Redesigning a minibinder for an AcrR family regulator

The target is an AcrR family transcriptional regulator from Actinomycetes, or possibly one domain of it: MEDAPKLAGWESTPPSARRSPDLRQDRAQRTRELVLNCAAELFAARGFHGTSVQDVAAAAKMTKGAVYFHFPGKEVLAVAVVEAHYTRWPALLERAKAQQAGPLGTVLAMVDGAAEAFADDVVVQAGARLQLESILIGLPLPTPYIGWIELLTDLLGQALEQGELRPDVDPGAAARTIVSAFFGMQHISATLYDRADLRERWSEVRELVLLPLRA

The starting binder has 72 residues: MDKSKFSEFLKKHSKNKKGLRINVIQNGDVLLVYAWDEDKFPYDFQFKSFYVDDESKLDEEEKEILEFVKSL

Computed backbone of the complex, before any changes:
């Protein structure tokens, strides 16, 4: 006689009462993201040495053990923040390329988007601070600046070839100048004003350094 | 893994595969492994990190990276 296994299984684990594996995974993922963001806030504000896993747990309203379940140690947590930081830039470049007619417009969209990220995105802020602290904390991390200088040199070289820039512009020198001004501006804004003035300071750099490069 | 030997491994491997950086940090009973390719920024930049407390939990890419690290 065929067992009524559908009813038995259904009654012992009714569909409406069952825990979905997707719901458990979603809850765990949201908890992981909460912890990551709390850590990013503290790293951005206090640096690596100024932050403890207990501080992150308190900020997330969790136990220290619950944080350790997701990130077993401060170094694991810091590297995860840097990993998240680096997800921002390929996405920004793809958007800038898709929305702009030429290489100079792509440069402007990239650095404008970076300024917005440094102003508003705590993961971007934390990753940048952790990279500056890399040697001090003994945590090897990607070198900032170099990739930005190479990208901007390439795009500005294309802009020059297409007649978008004054013909006397050296793309490499311009790229180094833009990156220096951006990171100097963001560092000063972060240090003195907790980034409250970052957008205004970026607008000034844009007007004084980038826009005068145009043909 | 001895940090001094791993550091020498990274130097050798970075020369043979431009831009690749691999790091291993012992954190108590947990091994933190992370890597990036510096030559891919910002187009296809990849930064991978994972920790090892049970190798059976690693995905295939993580296992490949760990096996590469162990191949010294």
């Amino acid at each position: 006689m065929e067992d009524a296994p559908k009813l038995a299984g259904w009654e012992s684990t009714p569909p409406s009462a069952r825990r979905s594996p997707d719901l458990r995974q979603d809850r765990a993922q949201r908890t992981r993201e909460l912890v990551l963001n709390c850590a990013a806030e503290l790293f951005a504000a206090r640096g690596f040495h100024g932050t403890s896993v207990q501080d992150v747990a308190a900020a997330a309203k969790m136990t220290k053990g619950a944080v350790y379940f997701h990130f077993p140690g401060k170094e694991v947590l810091a590297v995860a923040v840097v990993e998240a930081h680096y997800t921002r830039w390929p996405a920004l470049l793809e958007r800038a390329k898709a929305q702009q007619a030429g290489p100079l417009g792509t440069v402007l969209a990239m650095v404008d988007g970076a300024a917005e990220a440094f102003a508003d995105d705590v993961v971007v802020q934390a990753g940048a601070r952790l990279q500056l602290e890399s040697i001090l904390i003994g945590l090897p991390l990607p070198t900032p600046y170099i990739g930005w200088i190479e990208l901007l040199t390439d795009l500005l070289g294309q802009a020059l070839e297409q007649g978008e820039l004054r013909p006397d512009v050296d793309p490499g020198a311009a790229a180094r100048t833009i990156v220096s001004a951006f990171f100097g501006m963001q560092h000063i804004s972060a240090t003195l004003y907790d980034r409250a003035d970052l957008r205004e300071r970026w607008s000034e750099v844009r007007e004084l350094v980038l826009l005068p490069l145009r043909a | 893994m001895d940090k001094s030997k791993f550091s020498e491994f990274l130097k050798k491997h970075s020369k043979n595969k431009k831009g690749l950086r691999i790091n291993v940090i012992q954190n108590g009973d947990v091994l933190l492994v992370y890597a990036w390719d510096e030559d891919k920024f910002p187009y296809d930049f990849q930064f991978k990190s994972f920790y090892v407390d049970d190798e059976s939990k690693l995905d295939e890419e993580e296992k490949e990276i760990l096996e590469f690290v162990k191949s010294l």

The target site combines a helical face (E75, V76, V79, E83, Y86), a nearby patch (W89, L93, G147, W148, L151), and loops carrying P72 and L139 to T143. The binder meets it with three strands and a loop spanning its residues 41 to 45.

All structures and binding outcomes here come from computer prediction, and none is measured in an assay. Each variant is built from, and compared with, the best design so far, called the reference. Substitutions always refer to the binder.

1. Can Y34R be made without losing binding? The binder's Y34, on strand 2, lies against the target's V79 and P140 and hydrogen bonds to the P140 backbone. No, predicted binding drops sharply, and the model cannot place the variant with confidence. A flexible, charged arginine is probably a poor stand-in for a flat ring on this nonpolar surface.

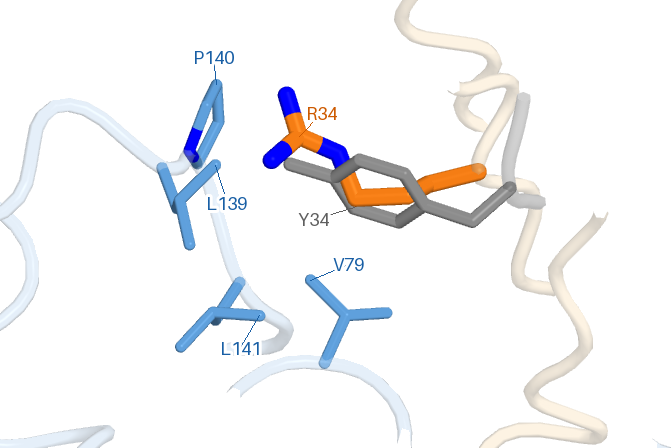
Y34R near the target's V79 and P140, with the old side chain gray, the new one orange and target residues blue. Only one of the repeated predictions is pictured each time, with dashes for its possible hydrogen bonds; only those that persist from model to model count as bonds in the text.

2. Is a variant combining Y34R, F41S and Y51W a worse binder than the reference? Besides Y34, it replaces loop residue F41, which contacts the target's Y86, W89, G147 and W148, and strand 3's Y51, which rests on the target's P72 and V76. Yes, it is predicted to be far worse, with no dependable pose. Y34R alone does as much, so the other two substitutions cannot be judged.

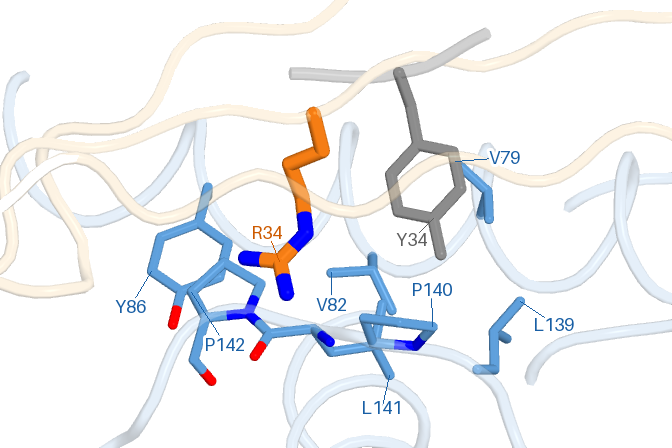
Y34R, overlaid on the reference pose, near the target's V79, P140 and P142.

3. Does affinity rise or fall with N27I, P42I and S49R? The binder's N27, on strand 1, hydrogen bonds to the target's P72 backbone. Its P42 touches the target's L151, and its S49, on strand 3, hydrogen bonds to the target's E83. Predicted affinity falls steeply, and the binder's placement is uncertain. Isoleucine cannot make asparagine's hydrogen bond, and removing proline may loosen the loop, but no single cause is isolated.

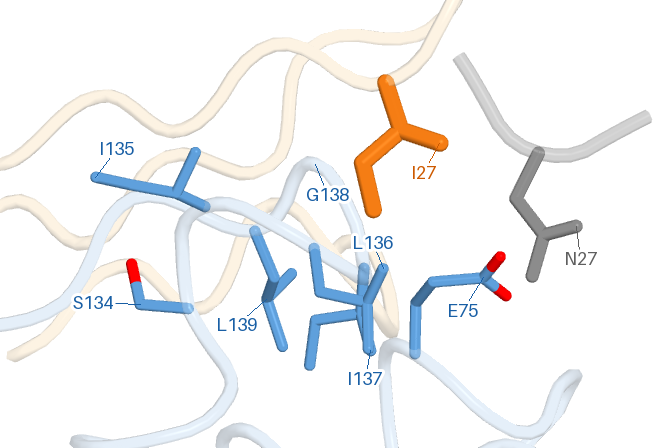
N27I, overlaid on the reference pose, with the target's E75 and S134 to L139.

4. Are N23D, F41M and Y51V safe to make together? On strand 1, N23 touches the target's P140, while the binder's F41 lies by the target's W89 and W148 and its Y51 covers P72 and V76. No, binding is expected to drop a long way. The pose shifts, and although D23 and V51 keep the old partners, M41 reaches only the target's Y86 and P142. Leaving the tryptophans may be costly, though the other substitutions could contribute.

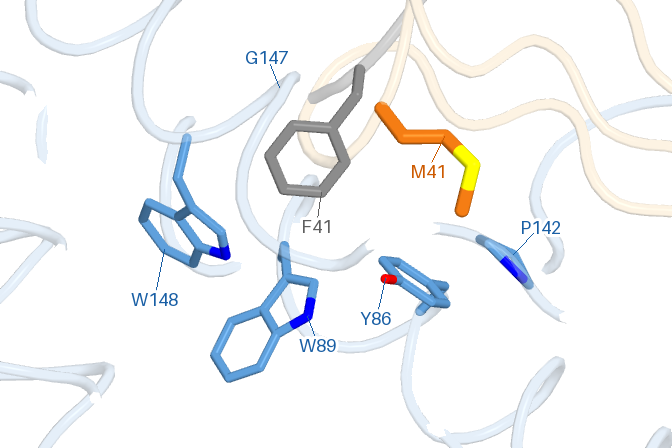
F41M with the target's Y86, W89, P142, G147 and W148.

5. Is the I25T, Q46R variant worse than the reference? The binder's I25, on strand 1, grazes the target's L139, and its Q46, on strand 3, has no lasting contact. No, it is predicted to bind better, and it becomes the reference. T25 has no steady partner, and R46 only brushes the target's E83. The binder resettles, bringing its F41, P42 and Y43 onto the target's L151, P90 and Y86 respectively, while giving up some other contacts. Charge attraction to E83 may help, but the contacts give no clear explanation.

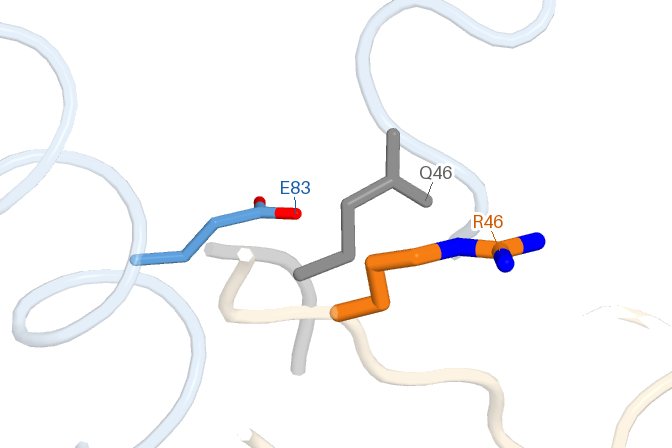
Q46R beside the target's E83, with the old binder overlaid on the new pose.

6. Does Y34F gain or lose affinity? The binder's Y34 now contacts the target's V79, L139 and P140, still hydrogen bonding to the P140 backbone. The variant loses a great deal of predicted affinity and has no reliable pose. Phenylalanine lacks only tyrosine's hydroxyl, which suggests that this hydrogen bond helps anchor the binder.

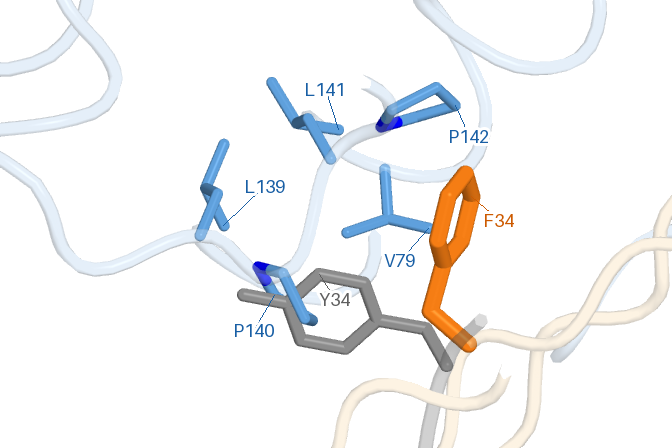
Y34F with the target's V79 and L139 to P142.

7. Can F41Y, F45Y and F47L go in without harming binding? The binder's F41 sits on the target's W89, G147, W148 and L151. Its F45, in the loop, covers the target's V79, V82, E83, Y86 and P142, and its F47, on strand 3, meets A8, V79, A80 and E83. No, modelled binding is much weaker, and no trustworthy pose emerges. The added hydroxyls may fit badly in nonpolar surroundings, although the leucine could also be responsible.

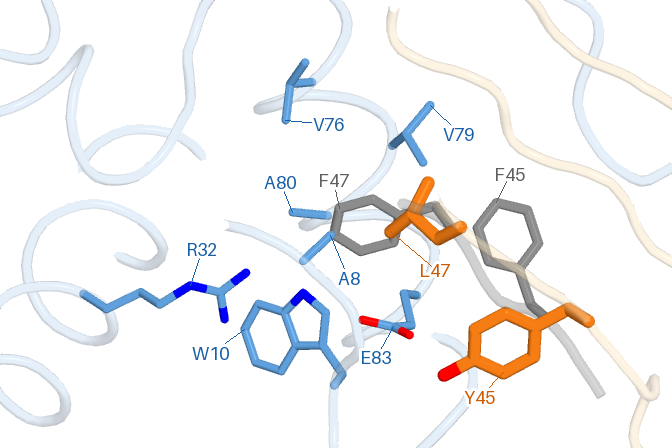
F47L and F45Y, overlaid on the reference pose, near the target's V79, A80 and E83.

8. Does F45K bind less well than the reference? The binder's F45 bridges the target's helix, from V79 to Y86, and loop residue P142. Yes, it is predicted to be far worse. The pose moves, and of those partners K45 keeps only P142. Lysine apparently cannot replace the ring's broad packing, even with the acidic E83 nearby.

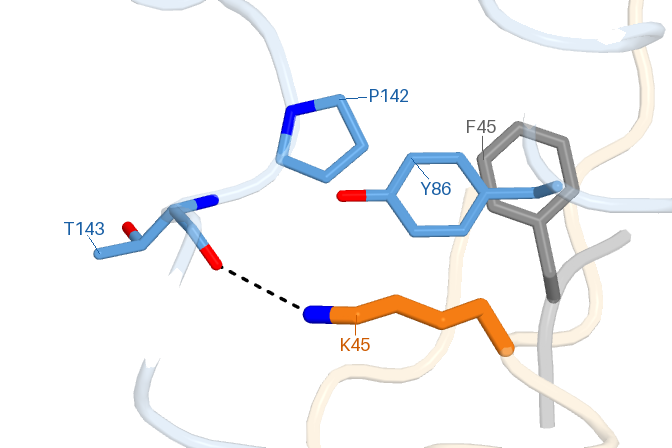
F45K near the target's Y86, P142 and T143, with the old binder overlaid on the new pose.

9. Which way does L32F move affinity? The binder's L32, on strand 2, fits against the target's E75, V76 and V79. Computed affinity goes down heavily. F32 keeps both valines but loses E75, and in the shifted pose the binder's Y34 leaves the target's L139. The ring is probably too bulky for a spot that leucine already fills.

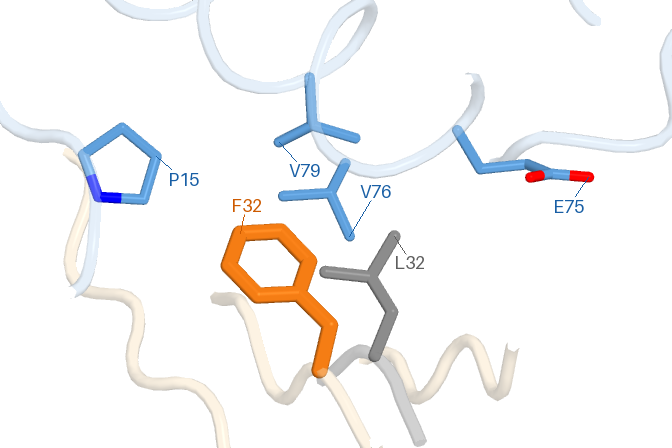
L32F with the target's E75, V76 and V79.

10. Can Y43E be made at no cost to binding? Loop residue Y43 lies on the target's Y86, P142, T143 and G147, and hydrogen bonds to the target backbone at T143, P144, I146 and G147. No, binding is predicted to suffer badly. The binder shifts, leaving E43 touching only the target's P5. Glutamate lacks the ring's packing surface, and its charge may be repelled by backbone carbonyls.

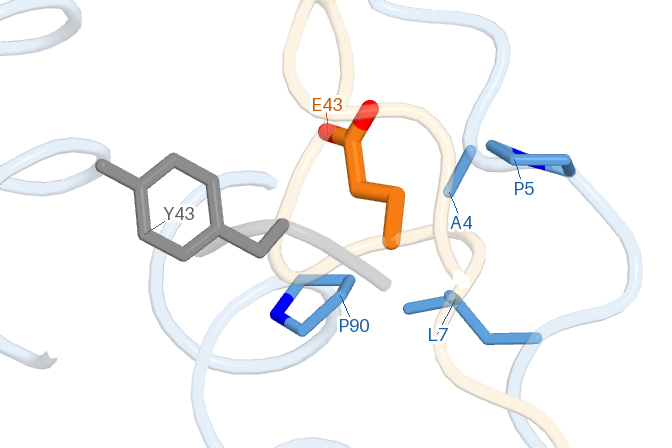
Y43E near the target's P5, L7 and P90, with the old binder overlaid on the new pose.

11. Is the variant with Y34H, F41P and E61A weaker than the reference? The binder's Y34 holds the target's P140 backbone, its F41 occupies the patch around the target's W148, and its E61, on helix 2, has no stable contact. Yes, it is predicted to be much weaker, and its pose is unresolved. Histidine may be too short for tyrosine's hydrogen bond, and proline offers less surface than phenylalanine. Either could account for the loss.

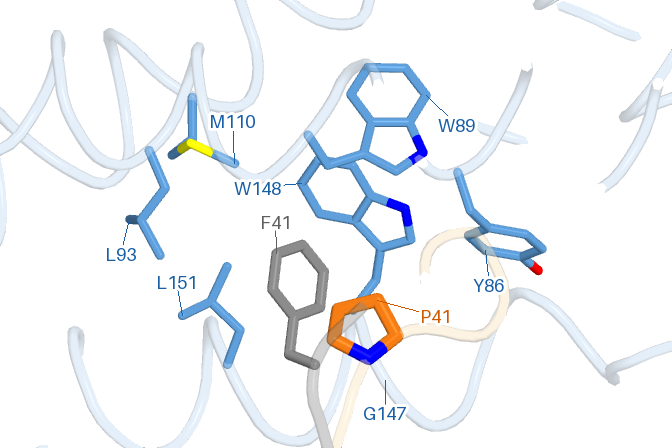
F41P, overlaid on the reference pose, near the target's W89, W148 and L151.

12. Do D2T, H13L and F47H together gain or lose affinity? The binder's D2, in a loop, and H13, on helix 1, make no steady contact, while its F47 rests on the target's A8, V79, A80 and E83. They gain predicted affinity, and this variant becomes the reference. H47 stays on V79 and A80 and adds a hydrogen bond to E83. A polar ring plausibly suits this border between nonpolar and acidic surface. T2 and L13 remain off the interface, but an indirect benefit from them cannot be excluded.

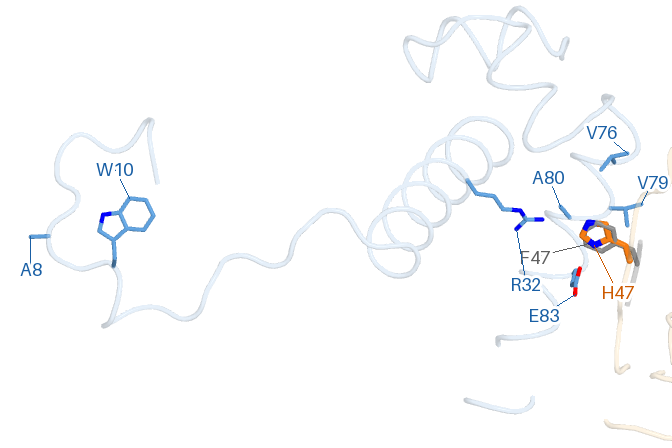
F47H with the target's A8, V79, A80 and E83.

13. Will binding hold up with N16D, Y43P and Y51I? Loop residue N16 has no regular partner. The binder's Y43 contacts the target's Y86, P142 and T143, hydrogen bonding to the T143 backbone, and its Y51 now only skims the target's P72. No, predicted binding falls a long way, with no convincing pose. Y43P is the likeliest cause, since it removes a ring and constrains the loop, but it is not tested alone.

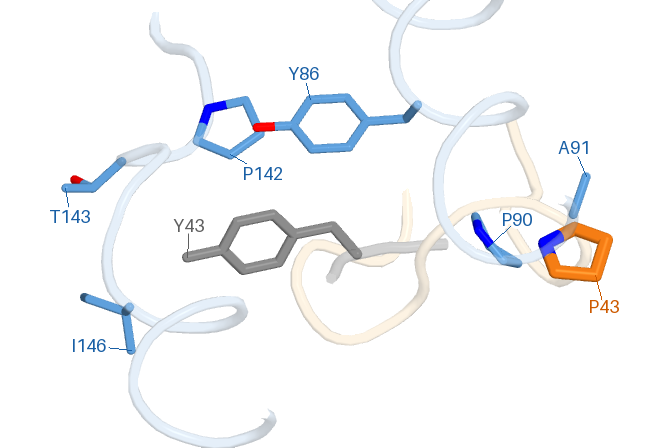
Y43P, overlaid on the reference pose, near the target's Y86, P142 and T143.

14. Is the Y34S, F41H variant worse than the reference? The binder's Y34 sits on the target's V79, L139 and P140, and its F41 nestles among the target's W89, L93, M110, G147, W148 and L151. Yes, it is far worse in the prediction. S34 hardly reaches V79 and P140 and loses the backbone hydrogen bond. H41 keeps G147 and L151 and hydrogen bonds to the target's E150, but leaves both tryptophans. The new polar contact apparently cannot repay what is lost at the two positions.

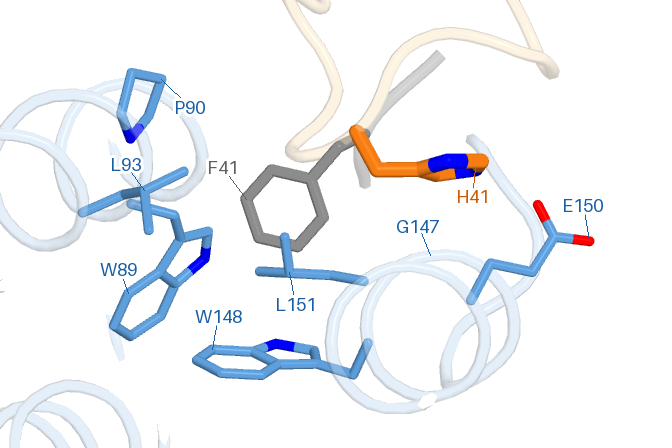
F41H with the target's W89, W148, E150 and L151.

15. Does S49V raise or lower affinity? In the current pose, the binder's S49 makes only glancing contact with the target's P72 and V76. It raises predicted affinity, and the variant becomes the reference. V49 sits properly against both residues. The binder's H47 also gains a backbone hydrogen bond to the target's E83, although its F41 loses W89, L93 and M110. Valine suits strands and probably fills this small nonpolar gap better than serine.

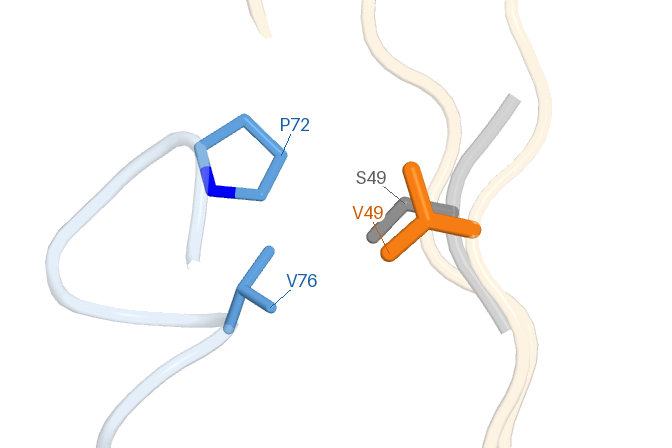
S49V with the target's P72 and V76.

16. Can Y43P, F45P and Y51P be introduced without losing binding? The binder's Y43 contacts the target's Y86 and P142, its F45 spans the target's V79, V82, E83, Y86, L141 and P142, and its Y51 grazes P72. No, binding is expected to drop sharply. P43 keeps its partners, but P45 loses V79 and L141, P51 has no steady contact, and the binder's L32 comes off V79. Smaller rings and a strained backbone may both contribute.

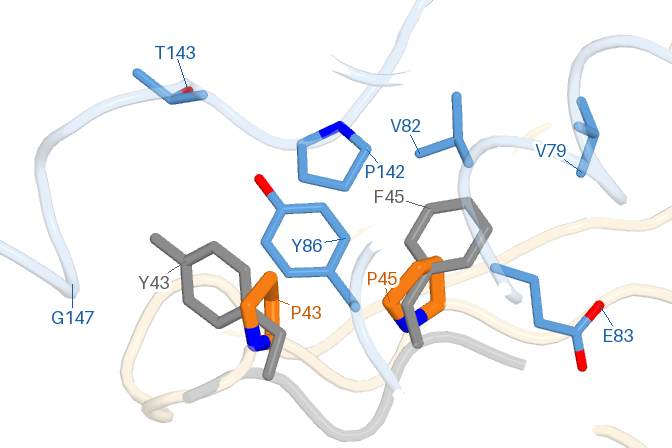
F45P and Y43P with the target's V79, Y86 and P142.

The best design overall is variant 15, carrying D2T, H13L, I25T, Q46R, F47H and S49V. It has a confidently modelled interface and is predicted to bind far better than the starting design. Its sequence is: MTKSKFSEFLKKLSKNKKGLRINVTQNGDVLLVYAWDEDKFPYDFRHKVFYVDDESKLDEEEKEILEFVKSL

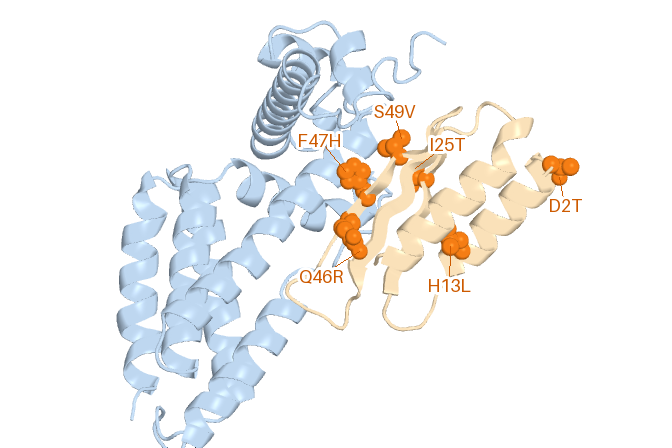
The final complex, with the target pale blue, the binder pale orange and the changed side chains as orange spheres.

For this target, the predictions favor a largely nonpolar binder face with well-placed hydrogen bonds. Binder position 34 wants tyrosine, with its ring on the target's V79, L139 and P140 and its hydroxyl at the P140 backbone. Positions 43 and 45 favor tyrosine and phenylalanine against the target's Y86 and P142. Phenylalanine at 41, by the target's W148 and L151, also looks worth keeping, though it is never changed alone.

Along the target's P72 to V79, the predictions favor modest aliphatic side chains: leucine at binder position 32 and valine at 49. Histidine at 47 appears to suit the target's E83, with the caveat that it arrives alongside other substitutions.

The predictions argue against removing the hydroxyl at 34, swapping the rings at 43 or 45 for charged side chains, enlarging 32 to phenylalanine and, less certainly, adding prolines to the binding loop.